The target is a DUF2845 domain-containing protein from Pseudomonas. Its binding site spans several strands and neighbouring loops, and the binder is a helical miniprotein of 93 residues.

Target sequence: MRTYLMSCFALLAVCSSAEASTLRCGSQLISAGDRAFEVQQKCGAPVSQEVIGSKETFSGNYRQSEQVRIEEWIYGPDHGMYQYLRFEGGRLVRIDSKRGN

Starting binder: SEEKRRIVEELKRVIRSMRPYFSEEAIRRLLRLAEEYERQYSAEHLRRIRDFMRWLAQNPGASPEEQLRAGARIFGHPAVARAQMRLIAEAVQ

In silico complex, binder last:
């Protein structure tokens, strides 16, 4: 029994590692890799959407760099919680939840 | 929901009280925006929008800097205040 519980917890940790972050919007889910358009269709318009910077990334085989836009979208408050969505190059890469005032 | 509907009706009353400052078209656009908000936002956020609109109605001579400061306080986040100020500005142009 302990081994299976440890395996279940390890499996949950592996599932979290395989998927950077997710958020439920009503009956739909958004996840890392979703395009900004898909997120807006599923979650509606954010309460804030701003370009907060850019970063350099490197293409695989070609050894070249690209500058991609970084956007922050804010959803909420809902039950006192705000959801901060980071987009890089138009793709969702992270969701952070914070309690607001 | 009933709570959100109540808040939106209060918001519409505030918008209508601002007729001396905006054209009929601007008021109409603001009222439409309020209707869209009911479906899109939580009751908690709708209350903050209402409170910010009341502040604007009570402070018609406020500078953009004063408006942002009040909005940041009311929304608890300056980025949210800026987003709402942009929506209002677009509606009233």
């Amino acid at each position: 029994m302990r081994t299976y519980l440890m395996s279940c917890f390890a499996l949950l940790a592996v599932c979290s590692s395989a998927e950077a972050s997710t958020l439920r919007c009503g009956s739909q889910l958004i996840s890392a890799g979703d395009r900004a358009f898909e997120v807006q269709q599923k979650c509606g318009a954010p309460v804030s959407q701003e370009v907060i910077g850019s970063k350099e990334t490197f293409s695989g085989n070609y050894r070249q760099s690209e500058q991609v836009r970084i956007e922050e979208w804010i959803y909420g408050p809902d039950h006192g919680m705000y959801q901060y969505l980071r987009f890089e190059g138009g793709r969702l890469v992270r969701i952070d939840s914070k309690r607001g005032n | 929901s009933e709570e959100k509907r109540r808040i939106v009706e209060e918001l519409k009353r505030v918008i209508r009280s601002m007729r001396p400052y905006f054209s009929e078209e601007a008021i109409r656009r603001l009222l439409r925006l309020a209707e869209e908000y009911e479906r899109q936002y939580s009751a908690e956020h709708l209350r903050r929008i209402r409170d910010f609109m009341r502040w604007l109605a009570q402070n018609p001579g406020a500078s953009p800097e004063e408006q942002l400061r009040a909005g940041a306080r009311i929304f608890g986040h300056p980025a949210v205040a800026r987003a709402q100020m942009r929506l209002i500005a677009e509606a009233v142009q």

The target's strands present nonpolar Val47 and Ile74, aromatic Tyr82 and Tyr84, and polar Ser48, Gln49 and Glu72. Its loops contribute Ala45, Pro46, the stretch from Gly76 to Gly80, and the terminal Gly100 and Asn101.

All structures and outcomes here are computed predictions, with no laboratory measurement behind them. Each candidate carries substitutions in the binder and is compared with the parent sequence, the best design so far.

## Candidate 1: positions 44 and 82

Glu44 to Trp is paired with Arg82 to His. Glu44, in helix 3, rests against target Pro77 and hydrogen-bonds to the backbone of target Gly80; Arg82, in helix 5, forms a salt bridge with target Glu50. The candidate scores below the parent sequence and yields no reliable complex. Losing either polar interaction could be responsible.

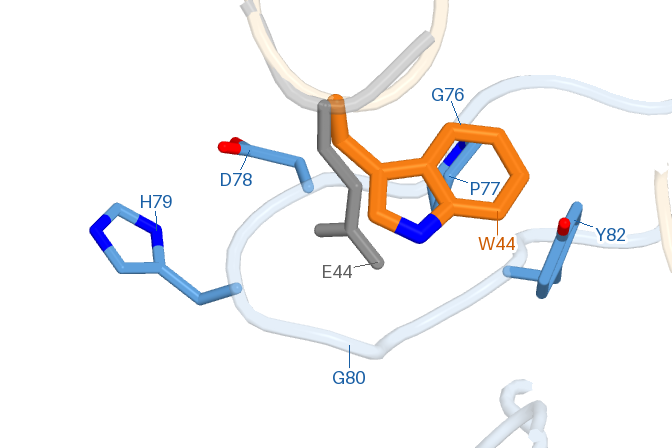
Glu44 to Trp is overlaid on the parent's pose, with the old side chain gray, the new one orange, and target residues including Pro77 and Gly80 blue. In every panel, a dashed line is a polar contact in that particular model; only those that persist from model to model count as bonds in the text.

## Candidate 2: position 48

Arg48 to Trp replaces a helix 3 residue that only grazes target Pro77, Tyr82 and Asn101. It scores below the parent sequence. The binder's placement becomes uncertain, though a rigid ring may fit here less easily than a flexible, charged chain.

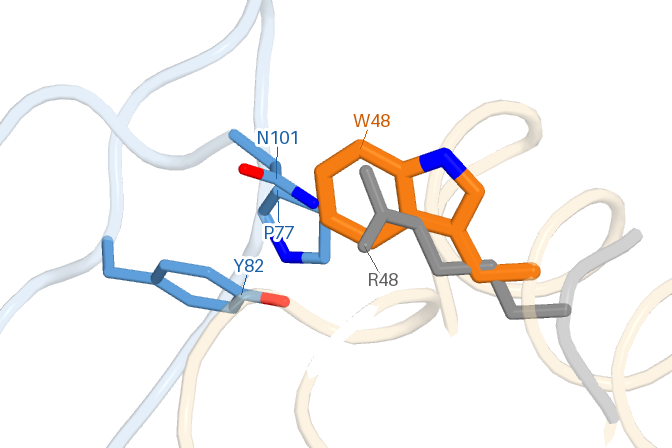
Arg48 to Trp is shown with target Pro77, Tyr82 and Asn101.

## Candidate 3: position 83

Ala83 to Phe enlarges a helix 5 side chain whose methyl group touches target Ser48. This candidate scores far above the parent sequence and takes its place.

The ring lies across target Val47, Ser48 and Gln49, probably burying strand surface that alanine cannot reach. Binder Tyr41 gains contact with target Ala45 and a hydrogen bond to the backbone of target Pro46, while binder Arg86 bonds to the backbone of target Gln49. Binder Ser42 and Glu44 lose their contacts with the target's Pro77 loop.

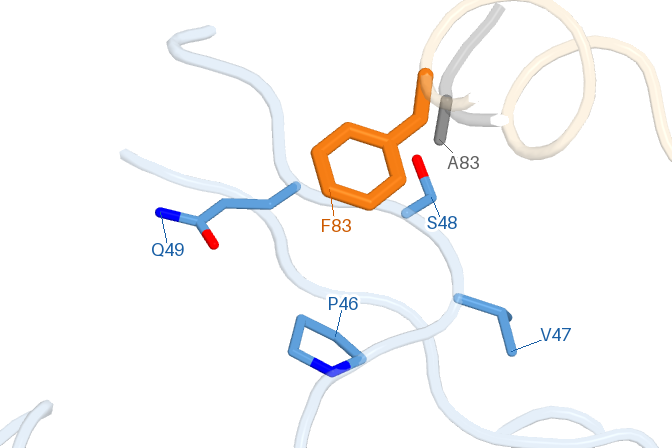
Ala83 to Phe is shown beside target Pro46 through Gln49.

## Candidate 4: position 83

Phe83 to Val exchanges the ring covering target Val47, Ser48 and Gln49 for a short, branched group. The result scores far below the parent sequence, without a dependable binding geometry. Nonpolar character alone seems insufficient: valine has less reach and is also less suited to a helix.

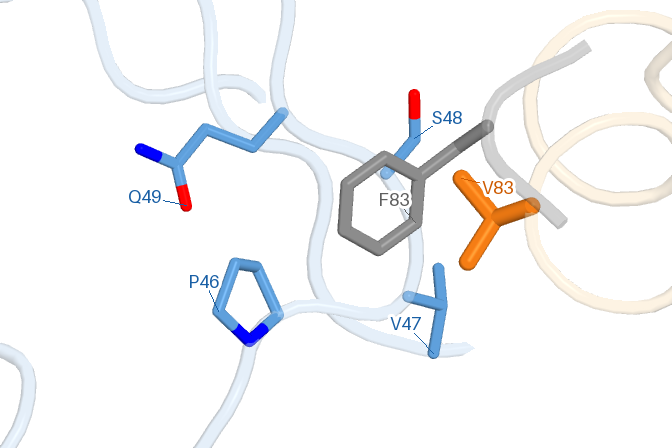
Phe83 to Val appears with target Pro46 through Gln49.

## Candidate 5: positions 27, 80 and 86

Ile27 to Val, Val80 to Tyr and Arg86 to Gln come together. Ile27, in helix 2, has no consistent target contact. In helix 5, Val80 touches target Val47 and Arg86 bonds to the backbone of target Gln49. The combination scores far below the parent sequence and cannot be placed reliably. Tyrosine may crowd the interface, but its effect is not separable from the others.

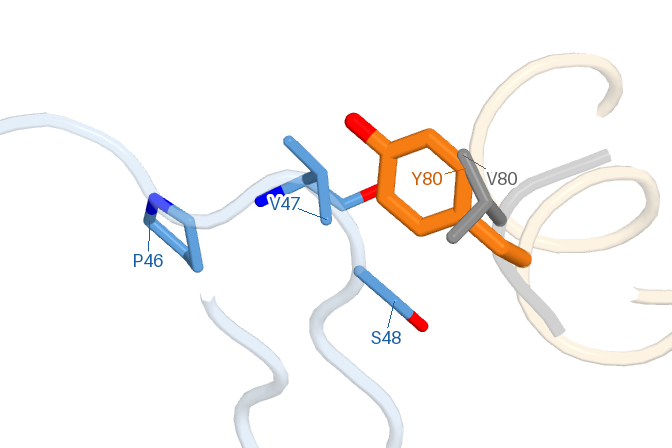
Val80 to Tyr is overlaid on the parent's pose near target Pro46, Val47 and Ser48.

## Candidate 6: positions 77 and 79

His77 to Asn accompanies Ala79 to Gln. In the parent sequence, loop residue His77 leans on target Tyr82 and hydrogen-bonds to target Tyr84, while the backbone of Ala79, in helix 5, bonds to target Ser48. The pair scores below the parent sequence.

Those contacts survive, and additions include Gln79 against target Ile74, but binder Arg82 loses its salt bridge to target Glu50. These mixed changes identify no clear cause.

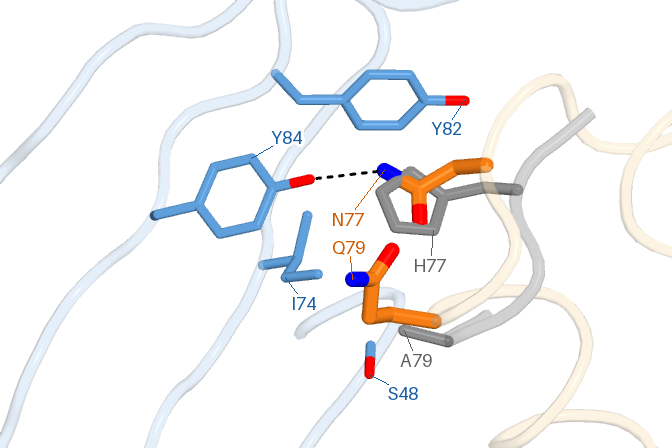
His77 to Asn and Ala79 to Gln are drawn with target Ser48, Ile74, Tyr82 and Tyr84.

## Candidate 7: position 77

His77 to Asn now stands alone, replacing the ring that meets target Tyr82 and Tyr84. It too scores below the parent sequence. Asparagine preserves the packing and hydrogen bond, and the backbone of binder Phe75 gains a bond to target Tyr82, so the contacts do not explain the decline.

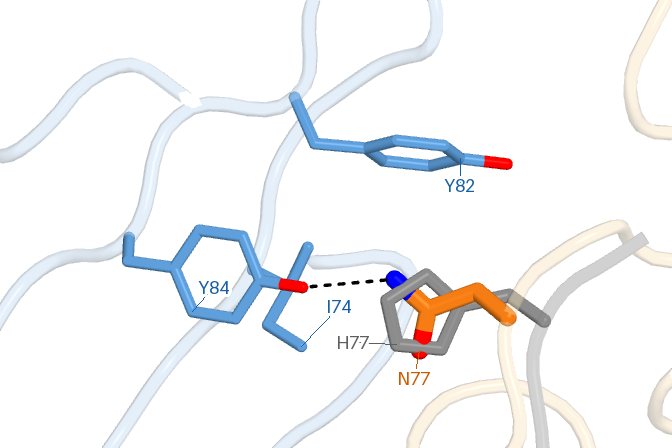
His77 to Asn is shown among target Ile74, Tyr82 and Tyr84.

## Candidate 8: positions 45 and 79

His45 to Met is combined with Ala79 to Gln. His45, in helix 3, touches target Val47, and Ala79 bonds through its backbone to target Ser48. The candidate scores about level with the parent sequence, which is retained.

Met45 spans target Val47 and Pro77, while Gln79 meets target Ile74 and hydrogen-bonds to target Glu50 and Glu72. Additional contacts evidently need not improve a prediction.

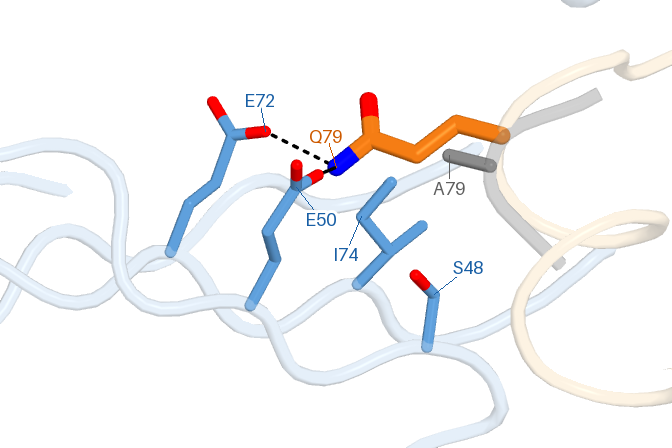
Ala79 to Gln appears with target Ser48, Glu50, Glu72 and Ile74.

## Candidate 9: position 79

Ala79 to Gln is made singly, where the binder's backbone bonds to target Ser48. It scores about the same as the parent sequence and is not kept. Glutamine bonds to target Glu72 and rests on target Ile74, gains perhaps offset by losing the backbone bond and binder Arg82's salt bridge.

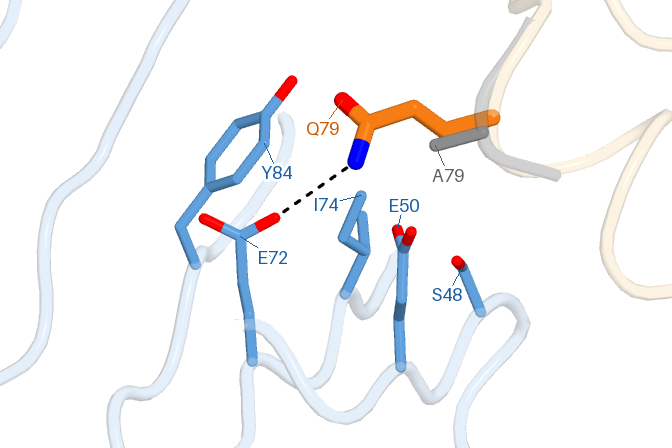
Ala79 to Gln is drawn near target Ser48, Glu50, Glu72, Ile74 and Tyr84.

## Candidate 10: positions 77, 80 and 83

The substitutions are His77 to Thr, Val80 to Tyr and Phe83 to Met. The original residues contact, respectively, the target's Tyr82 and Tyr84, its Val47, and its Val47 through Gln49. Together the changes score far below the parent sequence, leaving no trustworthy arrangement to inspect. Crowding at position 80 and loss of the ring at 83 are both plausible causes, and threonine may contribute.

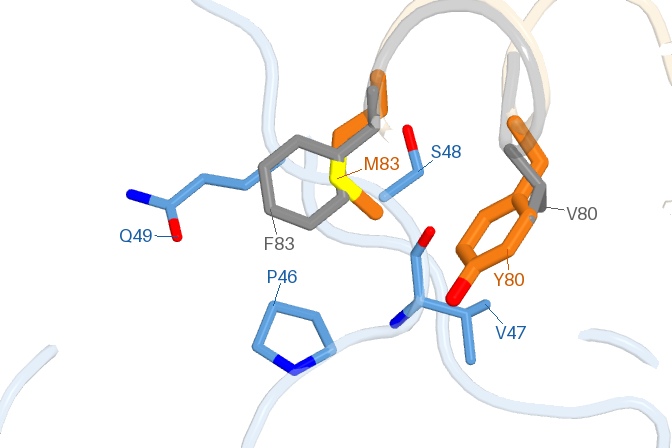
Phe83 to Met and Val80 to Tyr are overlaid on the parent's pose beside target Pro46 through Gln49.

## Candidate 11: positions 45 and 77

His45 to Met joins His77 to Asn, replacing one histidine against target Val47 and another against target Tyr82 and Tyr84. The pair scores above the parent sequence, and both substitutions are carried forward.

Met45 extends to target Pro77 while retaining target Val47, and Asn77 keeps the tyrosine contacts. Binder Tyr41 and Glu44 gain packing against target Pro46 and Pro77, respectively. Flexible, nonpolar methionine plausibly suits this surface. Yet Asn77 alone is unfavorable and Met45 with Gln79 is neutral, so the benefit appears to depend on the combination.

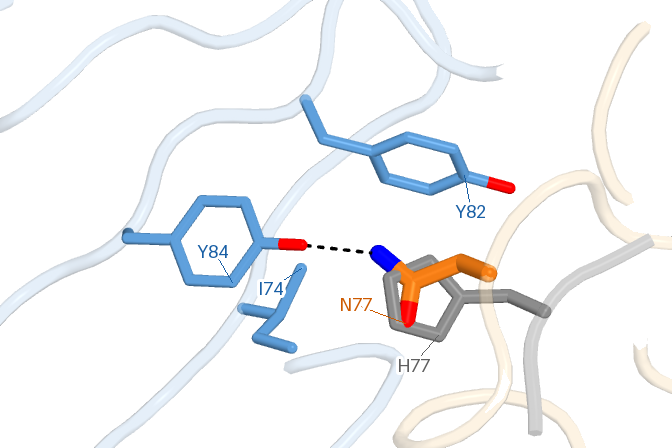
His77 to Asn appears beside target Ile74, Tyr82 and Tyr84.

## Candidate 12: position 44

Glu44 to Asp shortens a side chain that touches target Pro77, bonds to the backbone of target His79 and Gly80, and lies near the like charge of target Asp78. This scores below the parent sequence. Aspartate only brushes target Pro77, suggesting that glutamate's length is needed to reach the loop backbone.

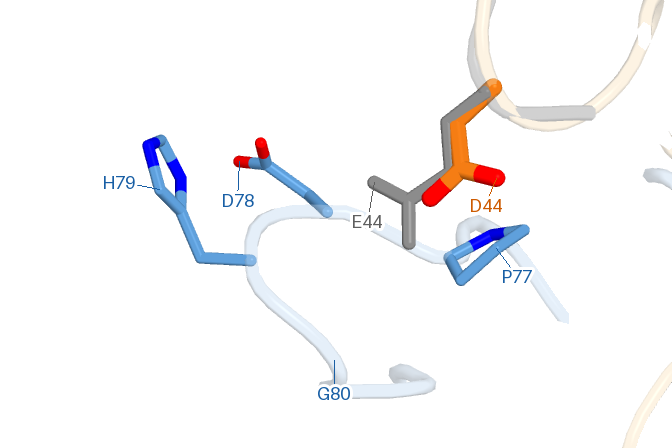
Glu44 to Asp is shown with target Pro77 through Gly80.

## Candidate 13: positions 79, 87 and 90

Helix 5 receives Ala79 to Gln, Leu87 to Arg and Glu90 to Arg. Of the old residues, only Ala79 consistently contacts the target, through its backbone bond to target Ser48. Scoring above the parent sequence, this candidate becomes the new parent.

Gln79 bonds to target Glu72 and lies against target Ile74, while neither arginine makes a steady contact. Since Gln79 alone is neutral in the earlier background, the gain may involve longer-range attraction to the target's acidic residues, or the presence of binder Met45 and Asn77. No single substitution can be credited.

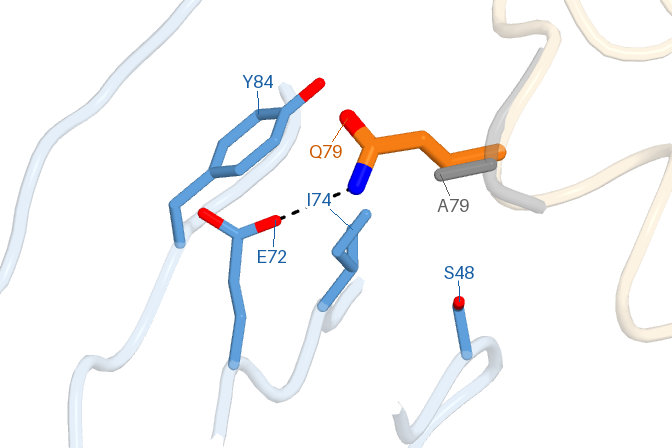
Ala79 to Gln is shown with target Ser48, Glu72, Ile74 and Tyr84.

## Candidate 14: positions 40 and 83

Gln40 to Arg is paired with Phe83 to Ser. Gln40, in helix 2, rests on target Ala45, and Phe83 covers target Val47 through Gln49. The candidate scores far below the parent sequence.

Ser83 reaches only target Ser48, Arg40 scarcely meets target Ala45, and binder Tyr41 loses its packing against target Ala45 and Pro46. Removal of the ring is a likely cause, given candidate 4, although Arg40 may add to it.

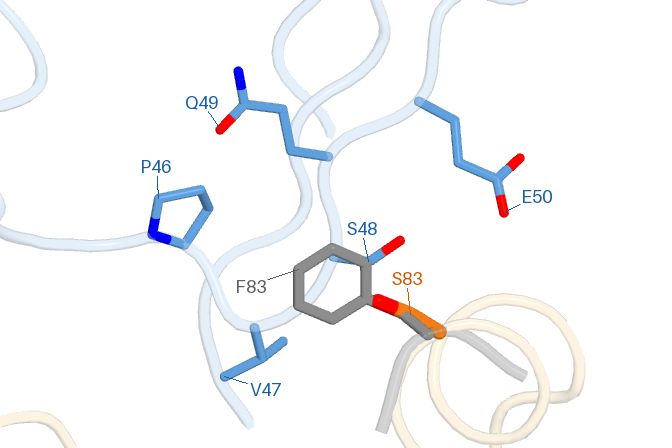
Phe83 to Ser is drawn beside target Pro46 through Glu50.

## Candidate 15: position 76

Gly76 to Glu adds a side chain to a loop residue that bonds, backbone to backbone, with target Asn101. It scores on a par with the parent sequence, so glycine stays. Glutamate keeps that bond and touches target Gly100 and Asn101, but contact with a possibly mobile chain end may be worth little.

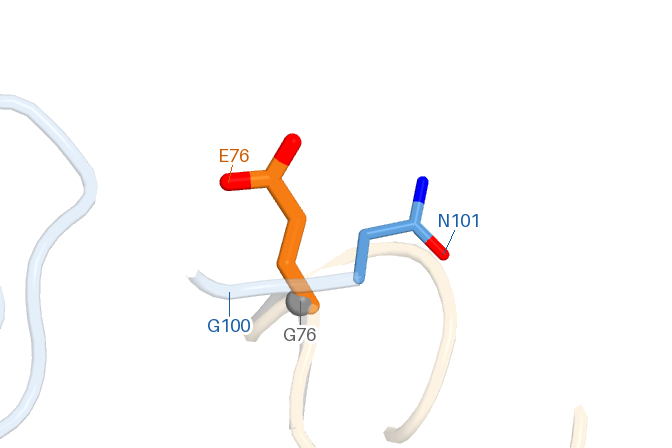
Gly76 to Glu appears with target Gly100 and Asn101.

## Candidate 16: positions 79 and 84

Gln79 to Leu and Gln84 to Tyr replace two amides in helix 5. Gln79 bonds to target Glu72 and touches target Ile74; Gln84 bonds to the backbone of target Val47. The result scores below the parent sequence. Leu79 keeps only the nonpolar contact, and binder Tyr84 finds no steady partner. Either lost hydrogen bond could account for the decline.

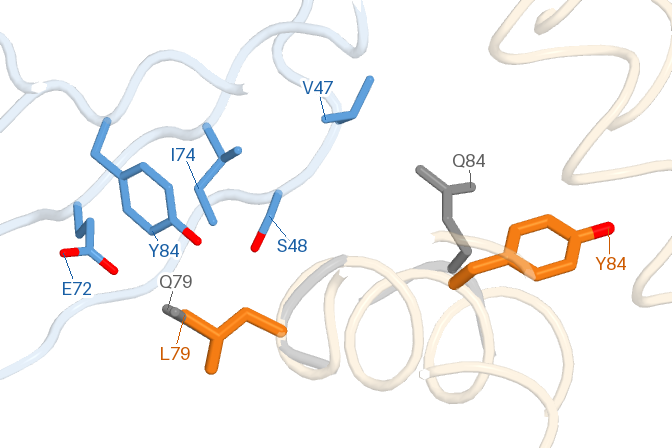
Gln79 to Leu and Gln84 to Tyr are shown with target Val47, Ser48, Glu72, Ile74 and Tyr84.

## What the predictions favor

Candidate 13 is the best design overall, scoring far above the start with a confidently predicted interface. It carries His45 to Met, His77 to Asn, Ala79 to Gln, Ala83 to Phe, Leu87 to Arg and Glu90 to Arg.

Final binder: SEEKRRIVEELKRVIRSMRPYFSEEAIRRLLRLAEEYERQYSAEMLRRIRDFMRWLAQNPGASPEEQLRAGARIFGNPQVARFQMRRIARAVQ

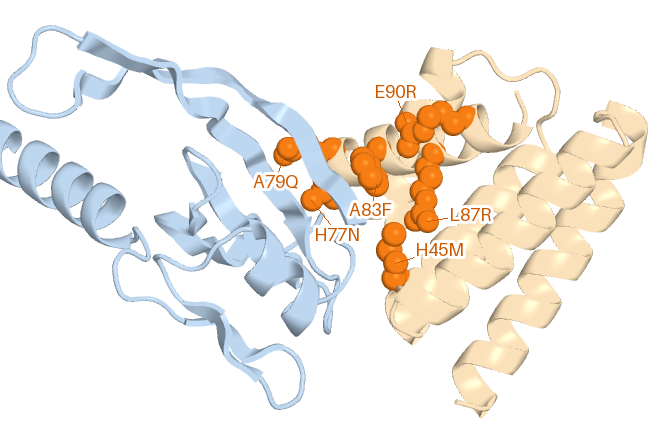
The final complex shows the target in pale blue and the binder in pale orange, with side chains that differ from the start as orange spheres.

The predictions most clearly favor phenylalanine at binder position 83, spread over the target strand from Val47 to Gln49. Binder Tyr41, Met45 and a compact Val80 complete the nonpolar packing around target Val47.

Around that patch, the favored design uses polar groups of suitable reach: Glu44 for the backbone of target His79 and Gly80, Asn77 for target Tyr84, Gln79 for target Glu72, and Gln84 for the backbone of target Val47. Asn77 is favored only alongside Met45, and Gln79, Arg87 and Arg90 are supported only as a group.

The predictions disfavor small residues at binder position 83, a shorter acid at 44 and tryptophan at 48. Combinations containing Trp44, Tyr80, or Leu79 with Tyr84 in the binder also fare poorly, though their individual effects remain unresolved.